# Design review of a minibinder against an SRPBCC family protein

The starting design is a three-helix, 65-residue minibinder that sits against a largely hydrophobic helical patch on its target, an SRPBCC family protein from unclassified Psychrosphaera.

Starting design: SEEATIAALDALEASAGDDEDQKDVVRQNKIFVRRMFKAQRDGDPAEENAAHQENGQVYVDYLQQ

Target: MHTKTQITVNSNIEDVWQTITDIEHSSEVISSINSIEILKKGDSDKVGLTWRESRIMMGKEAFETMWISEISPNQYYVVLAESHKTKYRSVVSVAAISNDKTELTMEFTGEPQGAFTKILSTIMMPFFKSSLTKMLHQDLIDIKQYVENK

Modelled complex:
């Protein structure tokens, strides 16, 4: 499963970058994130930064362990996550449109593990992709609002 | 179509054998599919949005097992 969404943030690239890489405080930015627990601090460039993220969905808390596998300052970073059922990859990227406008993009890939999960995902792909894209885009809206109202 | 999607999910449920967790996630996804197609027929964007929110929860619950 693959999806990509983007938004224009009316701020400079450095402000956007600082906000999206401040993982420890993401629950203050993204409304669907309930809590962040840092598990590993990573190196000085944040590679290996690992956290447990919880989101509240329909009154139920869901947990995911994530880490930064690659980062290029003011360009992009890659987040990986893995469960028994699926491997995830997210690329969060920024590009300057002008000195005060930044394009913020999120690209997501999920690879179902095992025959059952692959078949379920194939059948449900039109619905899962739509749901996921809407959730990711709301995250981008939240980031935009936070940065622009800071 | 709704009929084709439900038939595929019925077949997947049957293939799960005695795995009740797999059967449960298929049953919940059938409920979601029926809600989405009904909301689309009724032109009810609020119900469509509610179904999307619940589908995210079902997906996450299954993946964390």

All structures are computed, and each verdict on binding is a prediction from the modeled interface, not a measurement.

The binder's first two helices cover target Phe116, Ile119, Leu120, Ile123, Met124 and Phe127. Its third helix meets target Phe128, Ser131 and Met57, and its C-terminal end hydrogen-bonds to the target loop at Ser83 and Lys85. Each mutant is made from, and compared with, the parent, meaning the best design so far.

1. Phe32 to Asn, Phe37 to Tyr and Gln64 to Glu are together predicted to be neutral. Asn32 gives up contact with target Met124 and Phe127, while Tyr37 stays against the latter. Binder Glu64 hydrogen-bonds to target Tyr88 but approaches the like-charged target Glu64. Gains and losses may cancel, and the parent stays.

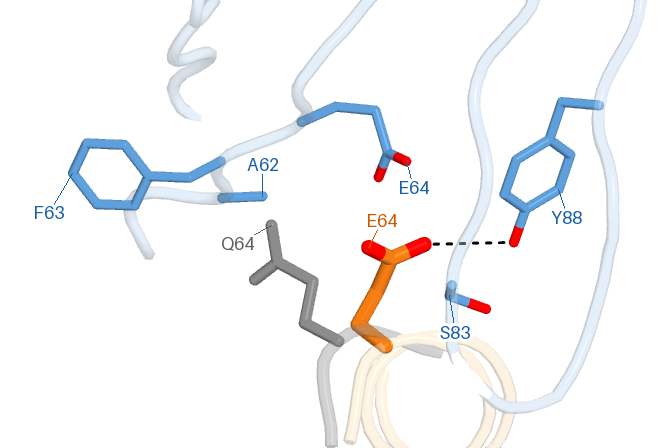
Binder Gln64 to Glu, old side chain gray and new orange, with target Ala62, Phe63, Glu64, Ser83 and Tyr88 in blue. The close-ups each come from a single predicted structure, whose polar contacts are dashed; the text follows the consensus of the predictions, so the two can differ.

2. Gln64 to Asp is predicted to weaken binding. The glutamine only grazes target Ala62 and Glu64, whereas the aspartate brings a negative charge near that glutamate. Repulsion without a compensating hydrogen bond may contribute. The mutation is dropped.

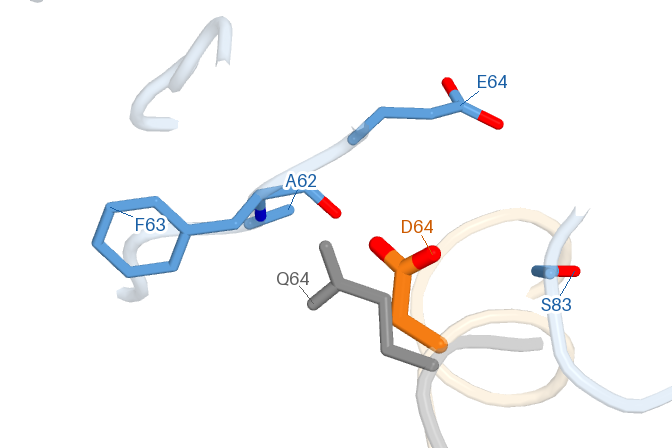
Binder Gln64 to Asp, with target Ala62, Phe63, Glu64 and Ser83.

3. Asn29 to Trp, Gly56 to Met and Gln65 to Thr are computed to be unfavorable as a set, and none is kept. Trp29 reaches beyond target Met124 to Leu120 and Phe128, Met56 finds target Leu132, and Thr65 adds a hydrogen bond to target Lys85. These added contacts do not explain the decline.

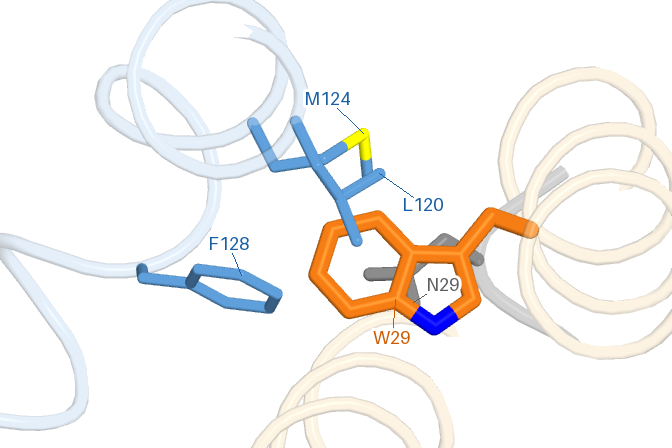
Binder Asn29 to Trp, with target Leu120, Met124 and Phe128.

4. Gln64 to Glu alone is predicted to be deleterious and is discarded. The glutamate has no stable target partner, and binder Val25 leaves target Phe116 and Leu120, as it also does with Asp64. Neither acid helps here, though direct repulsion is not evident this time. The accompanying mutations in mutant 1 may have offset the cost.

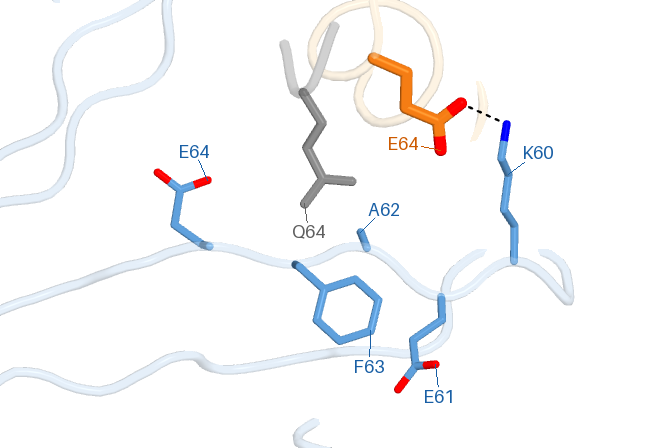
Binder Gln64 to Glu, with target Lys60 through Glu64.

5. Gly56 to Trp leaves predicted binding about the same. Where glycine has no lasting contact, the indole lies against target Phe128, Ser131 and Leu132. There appears to be room for a large ring but little reward for it, so Gly56 remains.

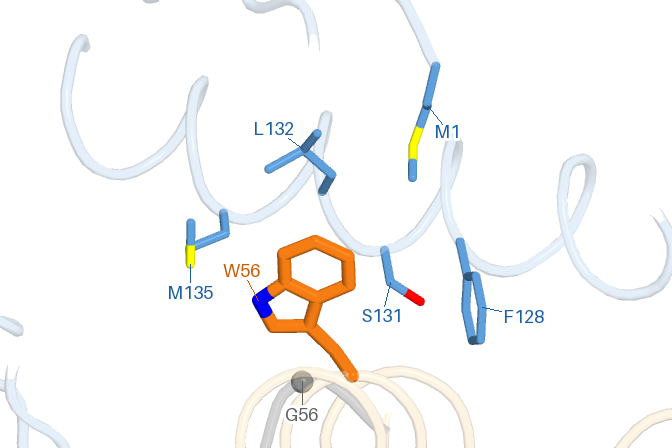
Binder Gly56 to Trp, with target Phe128, Ser131, Leu132 and Met135.

6. Leu12 to Ser, Glu54 to Tyr and Asp61 to Gln are predicted to weaken binding greatly. The rejected mutant cannot be placed reliably on the target. In the parent, Leu12 nestles among target Phe116, Ile119 and Leu120, while the other two only brush the target. Losing the leucine is a plausible cause, but it is not isolated.

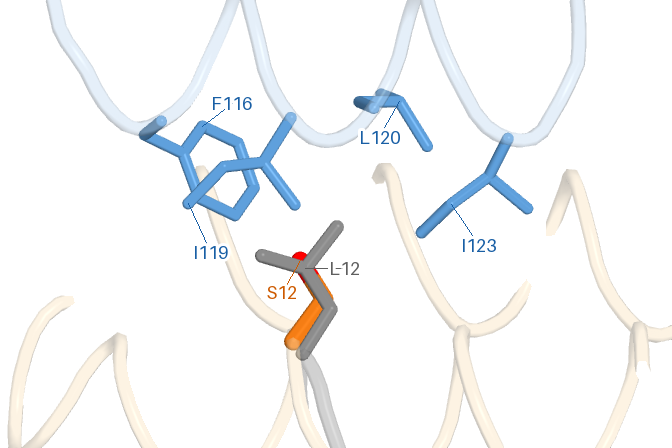
Binder Leu12 to Ser, with target Phe116, Ile119, Leu120 and Ile123.

7. Leu12 to Pro, Gln22 to Ser and Phe32 to Ile are computed to be strongly unfavorable, and the parent stands. No trustworthy bound arrangement emerges. All three original residues touch the target's hydrophobic patch, and proline may also disrupt the first helix, though the blame cannot be divided.

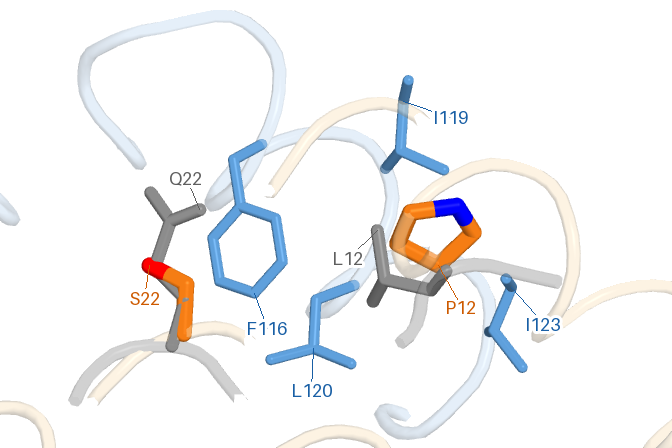
Binder Leu12 to Pro and Gln22 to Ser, with target Phe116, Ile119, Leu120 and Ile123.

8. His52 to Phe is predicted to strengthen binding. A hydrogen bond to target Ser131 gives way to packing against target Met58, Phe128 and Ser131. A nonpolar ring bridging the target's loop and helix seems to suit this site better, even though binder Val25 and Leu9 lose contacts. This mutant becomes the parent.

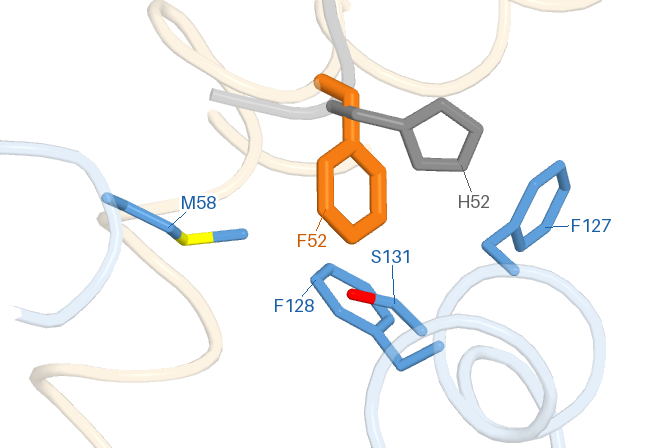
Binder His52 to Phe, the old binder overlaid on the new pose, with target Met58, Phe127, Phe128 and Ser131.

9. Asn55 to Leu is computed to be unfavorable. Leucine reaches target Phe128, where this parent's asparagine has no firm contact. However, binder Tyr59 loses its packing against target Leu120 and its hydrogen bond to target Ser121, and binder Phe32 leaves target Phe128. Those losses may outweigh the gain, and the parent is unchanged.

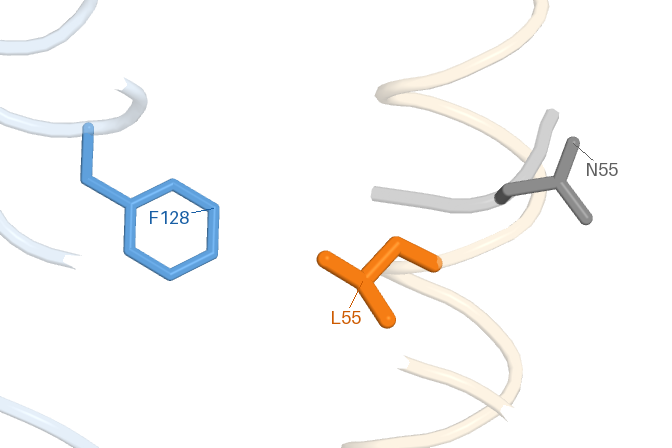
Binder Asn55 to Leu, with target Phe128.

10. Val58 to Lys is predicted to be neutral and is not adopted. Neither side chain engages the target, which probably explains why a charge is tolerated. Elsewhere, binder Val25 regains contacts while binder Tyr62 lets go of target Thr117.

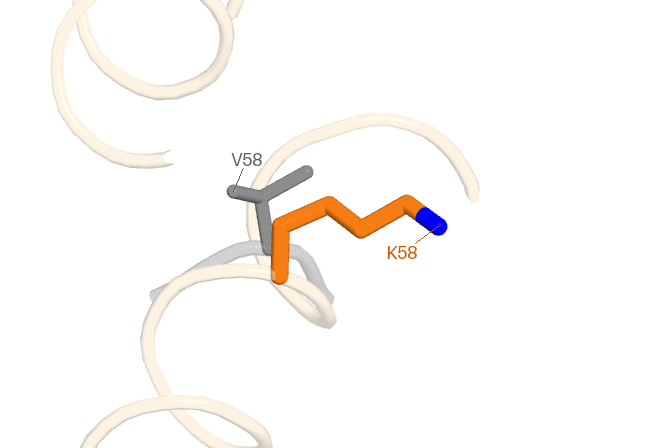
Binder Val58 to Lys, with no target residue near enough to draw.

11. Leu63 to Glu is predicted to be severely deleterious, so leucine stays. The parent has a backbone hydrogen bond to target Ser83, whereas the glutamate bonds with target His84 and Tyr88. Meanwhile, binder Phe52 loses target Met58 and binder Tyr59 loses target Ser121. Accommodating the charge may pull the third helix from better contacts.

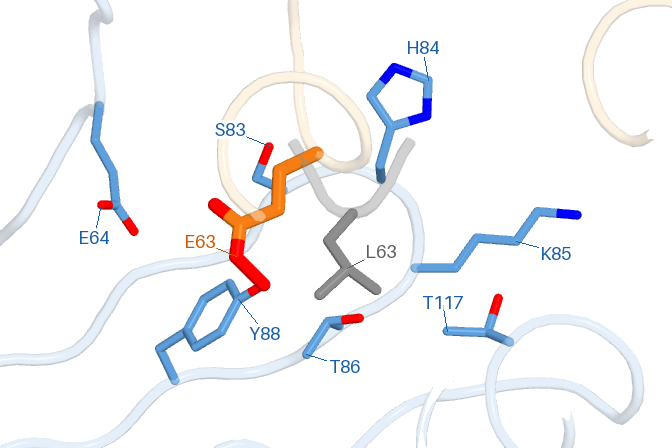
Binder Leu63 to Glu, with target Ser83 through Thr86 and Tyr88.

12. Val25 to Leu, Asn29 to Leu and Val60 to Phe are jointly predicted to be beneficial, and all pass into the new parent. Leu25 rests on target Phe116 and Leu120, where valine only skims the latter. Leu29 keeps target Met124 and adds Leu120, and Phe60 offers a larger surface to the same target Met58 and Phe128. Fuller hydrophobic packing is the likely reason, with no single mutation separable.

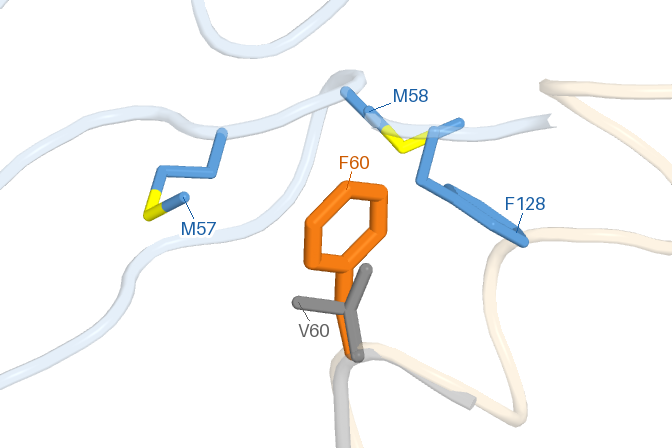
Binder Val60 to Phe, with target Met57, Met58 and Phe128.

13. With Leu12 to Asn, Gln22 to Met and Tyr59 to Val, predicted binding weakens sharply, and the set is rejected. Asn12 retains target Ile119 but loses Phe116 and Leu120, while Met22 preserves the contact with target Phe116. Val59 forfeits target Phe128 and the hydrogen bond to Ser121. Binder positions 12 and 59 are both plausible causes.

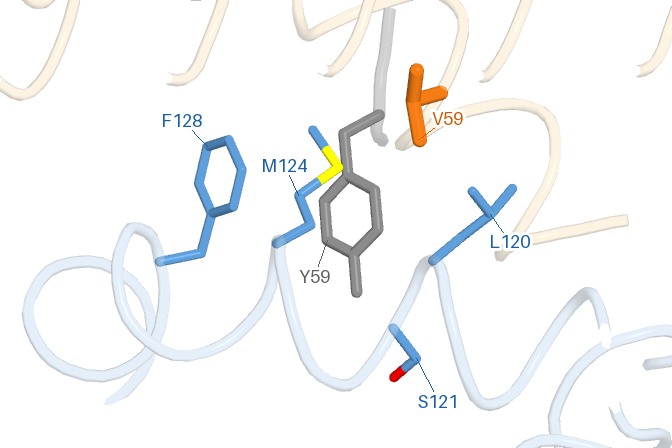
Binder Tyr59 to Val, with target Leu120, Ser121, Met124 and Phe128.

14. Asn55 to Leu, made on the current parent, is computed to be favorable and is carried forward. Replacing an unengaged asparagine, leucine now meets both target Met124 and Phe128, and binder Tyr59 keeps the contacts it loses in mutant 9. The two parents differ only at positions 25, 29 and 60, so those mutations probably change how Leu55 fits.

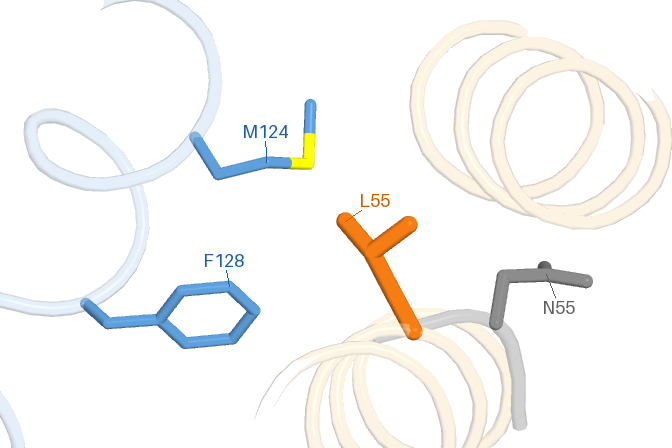
Binder Asn55 to Leu, with target Met124 and Phe128.

15. Phe37 to Leu makes little difference to predicted binding. The ring's contact with target Phe127 disappears, as does that of binder Phe52, suggesting that these contacts contribute little. The parent keeps Phe37.

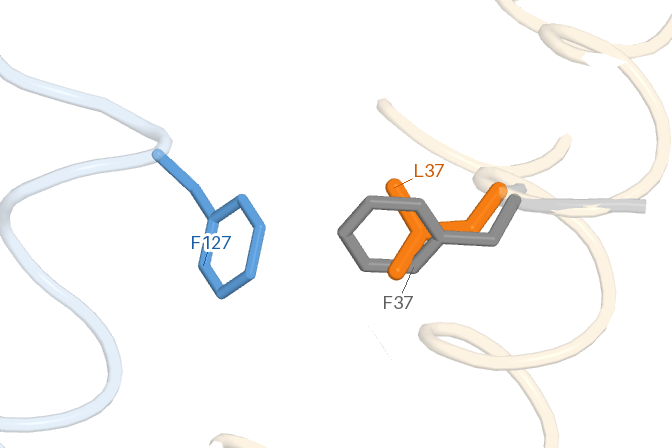
Binder Phe37 to Leu, with target Phe127.

16. Leu63 to Lys is predicted to weaken binding and is set aside. Lysine keeps the backbone hydrogen bond to target Ser83 and adds contacts with target Thr86, Thr117 and Ser121, but binder Tyr62 loses its hold on target Thr117. As with glutamate, a charged residue here seems to gain partners at its neighbors' expense.

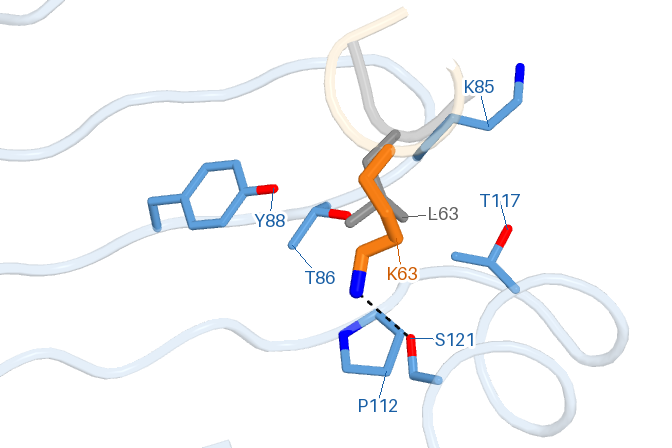
Binder Leu63 to Lys, with target Lys85, Thr86, Tyr88, Thr117 and Ser121.

The best design overall is mutant 14, which carries Val25 to Leu, Asn29 to Leu, His52 to Phe, Asn55 to Leu and Val60 to Phe. It is predicted to bind far better than the starting design, with a confidently modeled interface.

Final design: SEEATIAALDALEASAGDDEDQKDLVRQLKIFVRRMFKAQRDGDPAEENAAFQELGQVYFDYLQQ

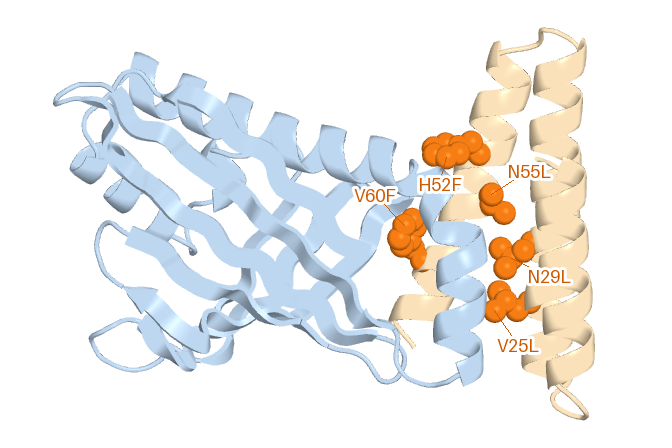
The final complex, target pale blue and binder pale orange, with side chains that differ from the start as orange spheres.

The predictions favor broad hydrophobic coverage of target Phe116, Leu120, Met124, Phe128 and Met58. On the binder, this means an aromatic ring at position 52 and, as a group, leucines at 25 and 29 with phenylalanine at 60. Leucine at 55 is favored only with that group present. The models also support keeping binder Leu12 for packing, and Tyr59 and Tyr62 for combined packing and hydrogen bonds to target Ser121 and Thr117, although none was mutated alone.

Binder positions 37, 56 and 58 tolerate the single mutations tried without predicted gain. The predictions argue against either charge at binder position 63, acids at 64 and, less certainly, polar residues or proline at 12 and a smaller side chain at 59.